# A nanobody against Nodulation protein W

The binder covers a stretch of helical surface on Nodulation protein W from Alteromonadaceae, along with a short loop and the tail of the chain. Hydrophobic side chains lie among polar and charged ones here. All structures are models, so every effect on binding is a prediction, not a measurement.

The target, possibly one domain of the protein: MKNNQTESLSTSPMVHVVDDDEAVLDAVGMLLDSIGQRNTCYKDAQVFLEAYNSADFDNHNGCIMLDMRMPVISGIECQHRLEQMGCSMPIIFVTGHGDVPTAVEAMKQGAIEFIQKPFREQQLIDAIQKALQINLKSQKRIEKVQETQAKLKLLTNREVQILEAVVSGKANKVIAIELHLSQRTVEIHRAHVMEKMGVKSLAELVKIVIDASPTE

The starting nanobody: QVQLVESGGGLVQAGGSLRLSCAASGRTFDIWANGWFRQAPGKEREIVGAISWLGIITYYADSVRGRVTISRDYAQNTVYLQMNSLKPEDTAVYYCAAATKPRLKIPPAEALYDYWGQGTQVTVSS

Numbering runs sequentially along each chain rather than following an antibody scheme. Substitutions are always in the binder, and the residues they contact are the target's.

## Arg27 to Tyr, Trp53 to Lys, Lys105 to Asn

What happens when CDR2's Trp53, resting on target Leu152, changes along with CDR1's unengaged Arg27 and CDR3's Lys105, which grazes the tail?

The design ranks far lower than the start. It has no reliable pose, so contacts cannot explain why.

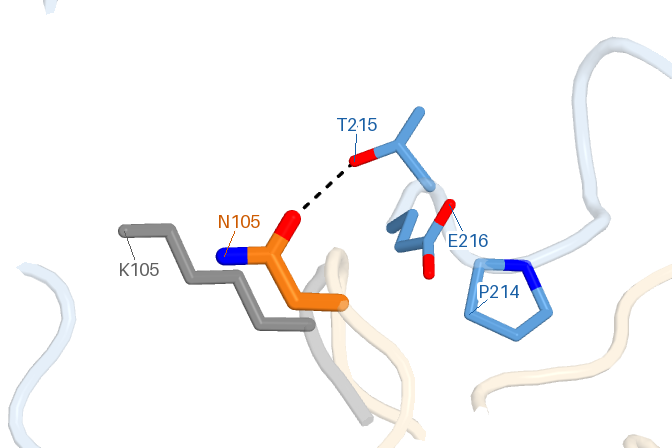
Lys105 to Asn beside target Pro214, Thr215 and Glu216, with the old side chain gray, the new orange and the target blue. These views use one predicted model apiece and draw its polar contacts as dashes; the text counts only contacts that most of the models share.

## Trp32 to Leu, Ser52 to Ala, Pro108 to Thr

Can CDR1 spare Trp32, which covers target Val145, Ala212 and Pro214, while Ser52 beside Pro214 and the unengaged Pro108 also change?

This design ranks higher and becomes the running best. Leu32 meets Gln149, Ala52 stays against Pro214, and Thr108 makes no lasting contact. Binder Trp53 also reaches Val160. Smaller side chains may let the loops settle better, though no substitution is tested alone.

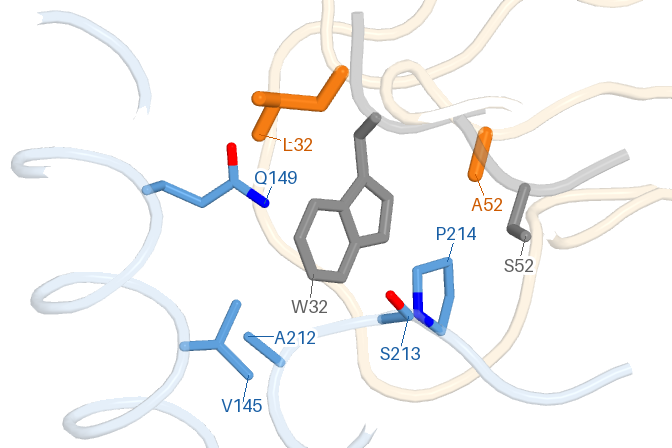
Trp32 to Leu and Ser52 to Ala near target Val145, Gln149 and Pro214.

## Ala52 to Ser, Arg103 to Val, Lys105 to Arg

Ala52 lies against target Pro214, which Arg103 and Lys105 only brush. How does replacing them fare?

The combination is predicted to be harmful. The new residues stay near Pro214, but binder Tyr59 and Arg65 both lose Glu216. That looser hold on the tail may outweigh a new salt bridge from binder Asp30 to Lys153.

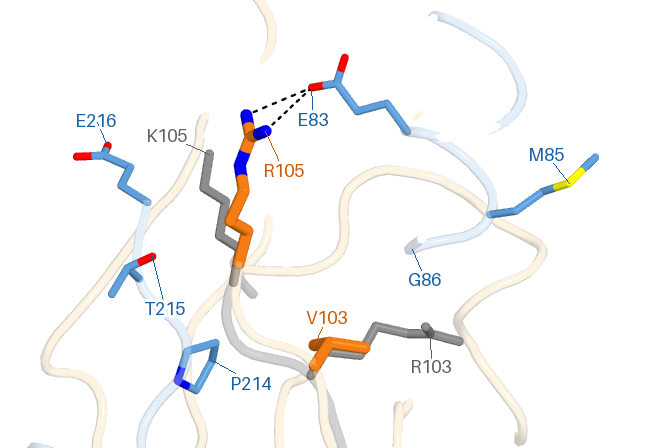
Lys105 to Arg and Arg103 to Val near target Gly86, Pro214 and Glu216.

## Ile57 to Arg, Leu104 to Ile, Leu112 to Ile

Leu104 nestles against target Ser138, Arg141 and Ile142 and bonds to Thr215. What if it changes along with Leu112, on Met85, and Ile57, which skims the tail?

By the model, binding is far less likely. No dependable pose emerges, leaving the cause open.

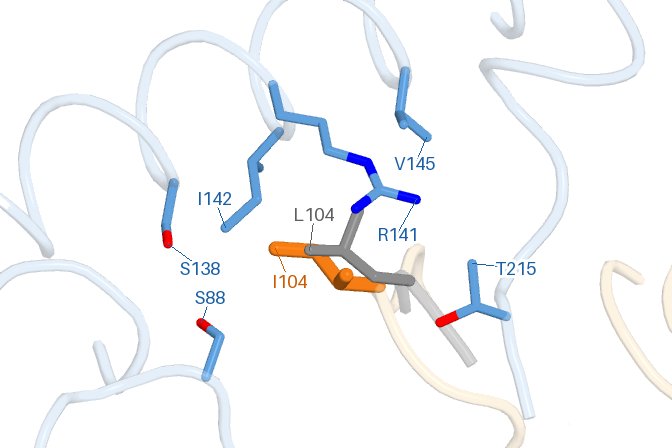
Leu104 to Ile among target Arg141, Ile142, Val145 and Thr215.

## Ala52 to Tyr, Leu104 to Trp, Lys105 to Phe

Do aromatic rings suit the places of Ala52 on target Pro214, Leu104 on Ile142 and Lys105 near the tail?

The design ranks much lower. Crowding is plausible, but there is no trustworthy pose to check.

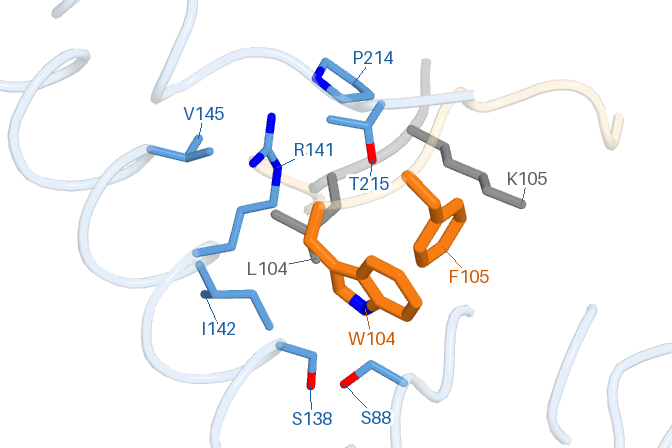
Leu104 to Trp and Lys105 to Phe near target Ile142, Pro214 and Thr215.

## Trp53 to Lys, Ile57 to Ser, Lys105 to Arg

Trp53 now covers target Leu152 and Val160, while Ile57 and Lys105 lightly touch the tail. What do these more polar replacements bring?

They are predicted to be helpful, and this becomes the running best. Lys53 keeps the Leu152 contact, Ser57 hydrogen-bonds to the backbone of Pro214, and Arg105 to that of Glu216. The tail's exposed backbone probably welcomes polar partners. Lys53 and Arg105 each appear in a lower-ranked design above, so context matters.

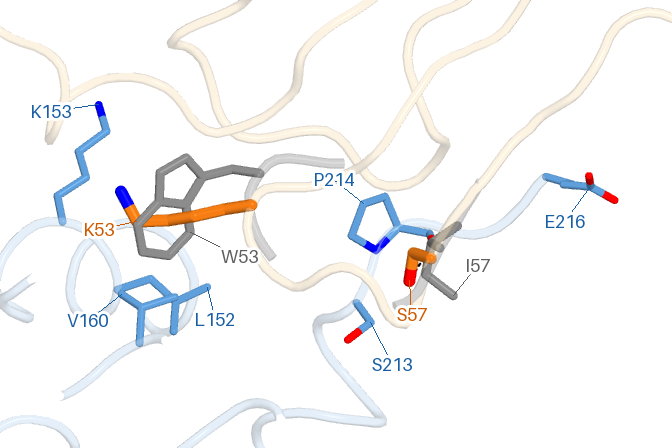
Trp53 to Lys and Ile57 to Ser near target Leu152, Val160 and Pro214.

## Phe29 to Ser, Arg103 to Val, Ala109 to Pro

What follows from replacing Phe29, which grazes target Lys153, Arg103, whose backbone bonds to Gln149, and Ala109, which sits on Gln84?

The result ranks higher and takes over as the running best. Ser29 remains peripheral, Val103 keeps the bond and adds contact with Pro214, and Pro109 meets Gly86. Binder Ile106 also settles against Thr215. Valine and proline may steady CDR3, although Val103 brought no overall gain with its earlier companions.

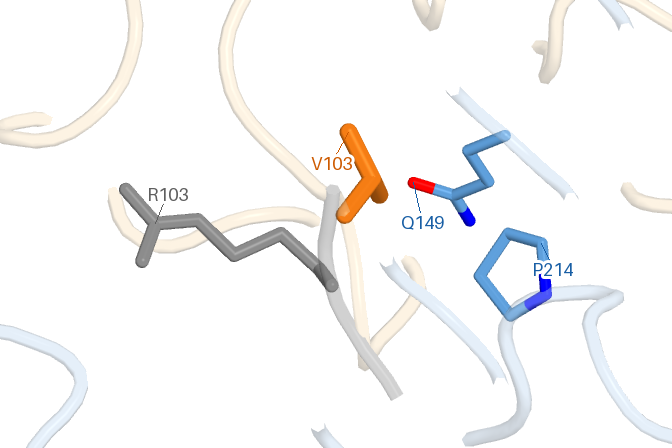
Arg103 to Val beside target Gln149 and Pro214.

## Ser29 to Glu, Val103 to Thr, Ala111 to Gln

Val103 links target Gln149 and Pro214, while Ser29 and Ala111 just reach Lys153 and Gln84. How do polar alternatives compare?

They are predicted to be very harmful. The pose shifts, and none of the new residues holds a contact. Threonine's hydroxyl may suit the proline ring less than valine's methyl, though the other substitutions could be responsible.

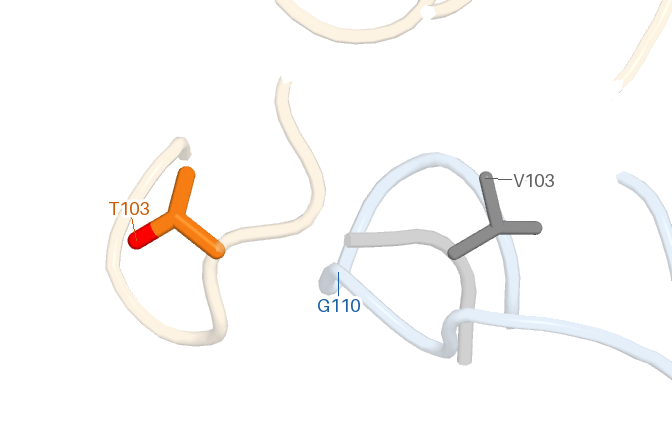
Val103 to Thr near target Gly110, with the old binder laid onto the new pose.

## Leu32 to Phe, Val103 to Phe, Ile106 to Glu

Leu32 touches target Gln149 and Lys153, Val103 touches Pro214, and Ile106 lies along Pro214 and Thr215. What do rings and a charge do here?

This design is much less likely to bind, by the model. Phe32 reaches Val145 and Pro214, while Phe103 turns to Gly86 and loses the Gln149 bond. Glu106 keeps its backbone bond to Thr215 but adjoins Glu216, where like charges may repel.

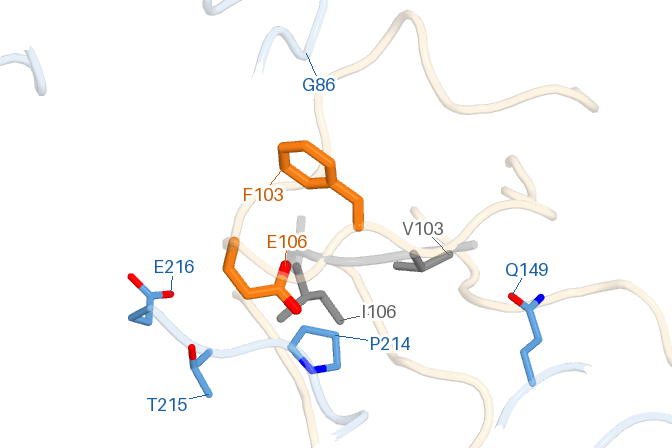
Ile106 to Glu and Val103 to Phe near target Gly86, Gln149, Pro214 and Glu216.

## Pro102 to Val, Val103 to Ile, Arg105 to Lys

How does CDR3 take modest changes to Pro102 on target Gln146, Val103 on Pro214, and Arg105, now only brushing Glu83 and the tail?

It produces a design that ranks far lower. The model cannot place the binder with confidence, so no contact accounts for this.

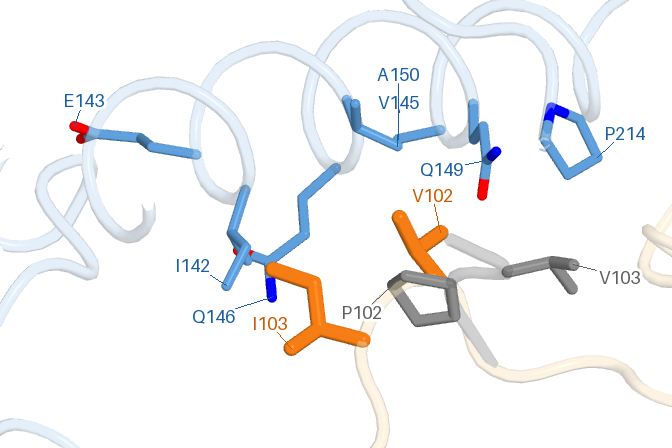
Val103 to Ile and Pro102 to Val near target Gln146, Gln149 and Pro214, with the variant laid onto the earlier pose.

## Pro102 to Val, Pro109 to Ala, Leu112 to Ala

What if CDR3 gives up its prolines, on target Gln146 and Gly86, and Leu112, which skims Met85?

The prediction is that this is harmful. Val102 takes over the Gln149 and Pro214 contacts from binder Val103, Ala109 bonds to Gln84's backbone, and Ala112 makes no steady contact. The loop seems to slip, perhaps because the prolines held its shape.

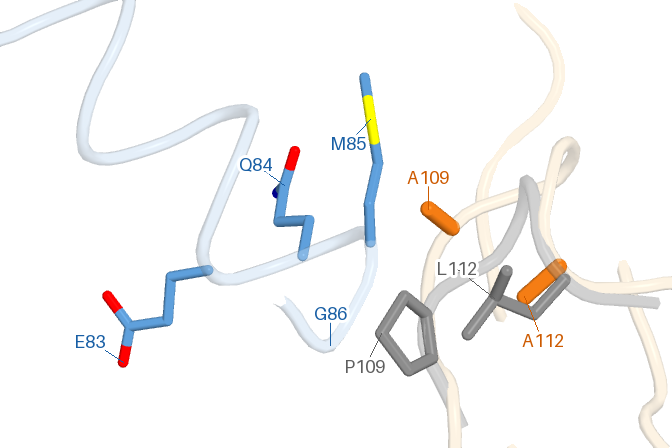
Pro109 to Ala and Leu112 to Ala beside target Gln84, Met85 and Gly86.

## Leu54 to Tyr, Tyr59 to Arg, Leu104 to Ile

Leu54 rests on target Leu163 and Glu164, Tyr59 on Glu216, and Leu104 on Ile142 and Val145. Where does this exchange lead?

The design ranks lower. Arg59 forms a salt bridge with Glu216 and Ile104 preserves the old contacts, but Tyr54 moves to Leu152. Binder Ser57 and Ile106 lose some packing against the tail, which may cost more than the salt bridge supplies.

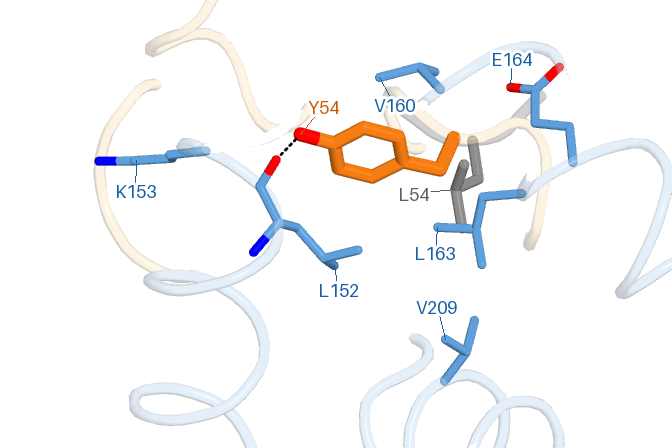
Leu54 to Tyr among target Leu152, Leu163 and Glu164.

## Ile56 to Thr, Ser57 to Lys, Val103 to Leu

What comes of replacing Ile56, loosely near target Val167, together with Ser57 and Val103, which both touch Pro214?

Binding becomes less likely, by the model. Thr56 only grazes Glu164, Lys57 lacks serine's hydrogen bond, and Leu103 keeps Gln149 but leaves Pro214. Binder Leu54 and Gly55 also release Glu164. Longer side chains may fit poorly around the proline.

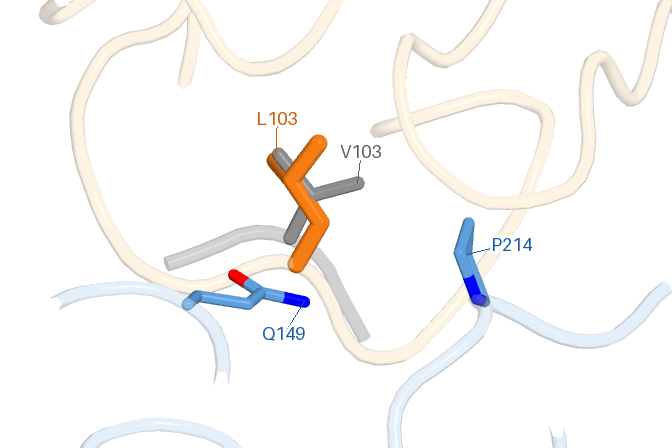
Val103 to Leu beside target Gln149 and Pro214.

## Leu32 to Phe, Ala52 to Met, Thr100 to Val

Leu32 and Thr100 both engage target Lys153, the latter through a backbone hydrogen bond, and Ala52 meets Pro214. How do these hydrophobic replacements rank?

They rank much lower. Phe32 retains only Gln149, Val100 loses its bond, and Met52 stays on Pro214 while binder Ser57 and Val103 lose their packing there. Disturbance at both Lys153 and Pro214 may explain the drop.

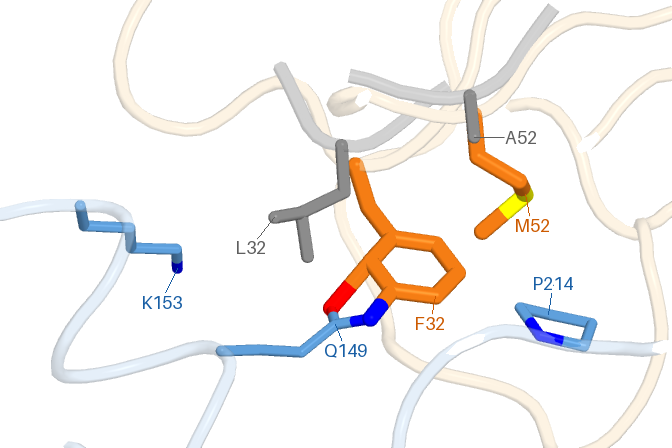
Leu32 to Phe and Ala52 to Met near target Gln149, Lys153 and Pro214.

## Leu32 to Trp, Lys53 to Ile, Val103 to Leu

What if tryptophan returns in place of Leu32, beside target Gln149 and Lys153, while Lys53 on Leu152 and Val103 on Pro214 also change?

The set is predicted to be harmful. Trp32 spreads over Val145, Gln149 and Pro214, Ile53 leaves Leu152, and Leu103 loses the Gln149 bond. The pose shifts, bringing CDR1 to Asn157. As with phenylalanine, a ring at position 32 may displace its neighbors.

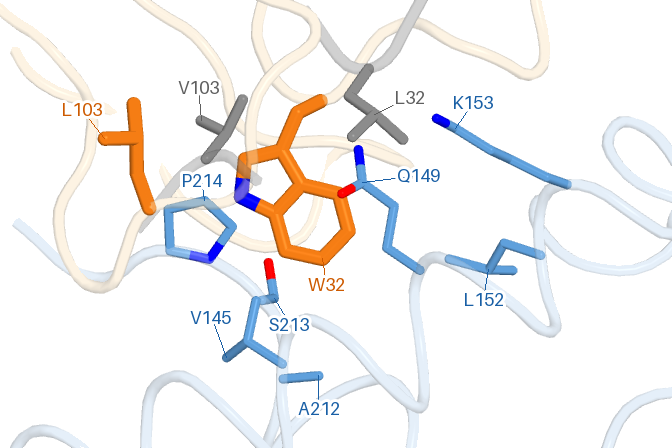
Leu32 to Trp and Val103 to Leu near target Val145, Gln149 and Pro214.

## Gly55 to Leu, Leu104 to Arg, Ile106 to Met

Gly55's backbone bonds to target Glu164, while Leu104 and Ile106 pair with the backbone of Thr215. What do longer side chains change?

The design ranks lower. Leu55 reaches Val167, Val209 and Ile210 but loses the Glu164 bond. Arg104 and Met106 keep their backbone pairing, yet give up side-chain packing with Val145 and Thr215, respectively. The added hydrophobic contact apparently fails to compensate.

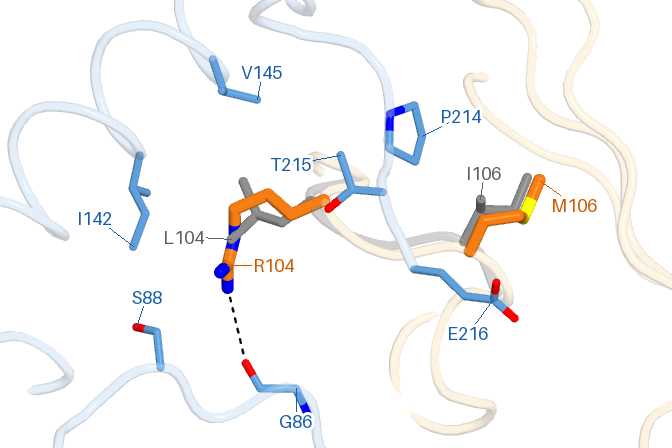
Leu104 to Arg and Ile106 to Met near target Ile142, Val145 and Thr215.

## Ala52 to Met, Ser57 to Thr, Pro102 to Asp

How does the binder respond to changing Ala52 and Ser57, both on target Pro214, and Pro102 on Gln146?

The substitutions are predicted to be harmless, ranking about level, and the running best stays. Met52 keeps Pro214, Thr57 disengages, and Asp102 hydrogen-bonds to Gln146, perhaps offsetting that loss. Methionine at 52 can therefore be tolerated, and proline at 102 is not essential.

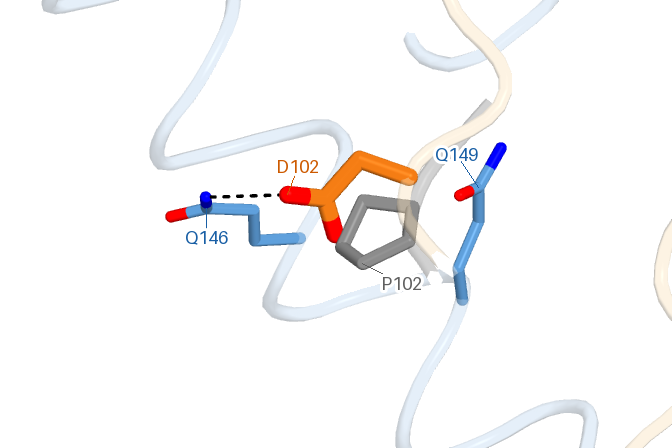
Pro102 to Asp beside target Gln146 and Gln149.

## The overall best design

The best design carries Phe29 to Ser, Trp32 to Leu, Ser52 to Ala, Trp53 to Lys, Ile57 to Ser, Arg103 to Val, Lys105 to Arg, Pro108 to Thr and Ala109 to Pro. It ranks far higher than the start, with a confidently modeled interface.

Its sequence: QVQLVESGGGLVQAGGSLRLSCAASGRTSDILANGWFRQAPGKEREIVGAIAKLGISTYYADSVRGRVTISRDYAQNTVYLQMNSLKPEDTAVYYCAAATKPVLRIPTPEALYDYWGQGTQVTVSS

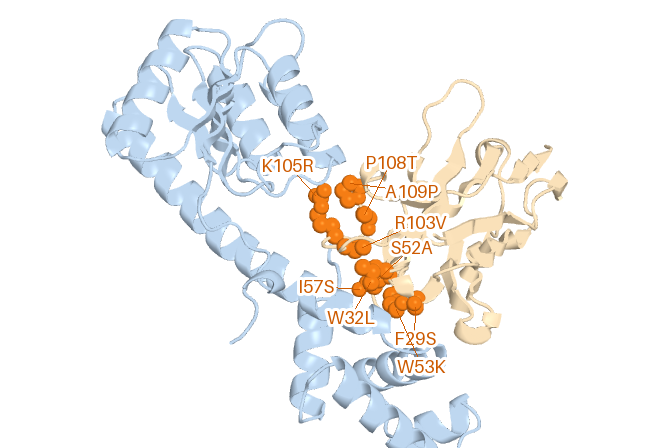
The whole final complex, with the target pale blue, the binder pale orange and side chains that differ from the start as orange spheres.

## What this target wants

The predictions favor a close hold on the target's tail. Compact binder residues Ala52, Ser57 and Val103 surround Pro214, with serine supplying a hydrogen bond. Binder Leu104 and Ile106 pair with Thr215's backbone, their hydrophobic side chains covering Ile142, Val145 and Pro214.

Along the helices, the models favor binder Leu32 against Gln149 and Lys153, Lys53's long side chain on Leu152, and Leu54 on Leu163. Backbone bonds from binder Gly55 to Glu164 and Thr100 to Lys153 accompany framework contacts from Tyr74 and Asn77 around Asn157.

The predictions argue against aromatic rings at binder position 32, long basic residues at 57, larger or polar replacements for Val103, replacing Leu104, and an acid at 106. These lessons come from grouped substitutions, so each is tentative, but new contacts seldom make up for loosening the hold on Pro214 and Thr215.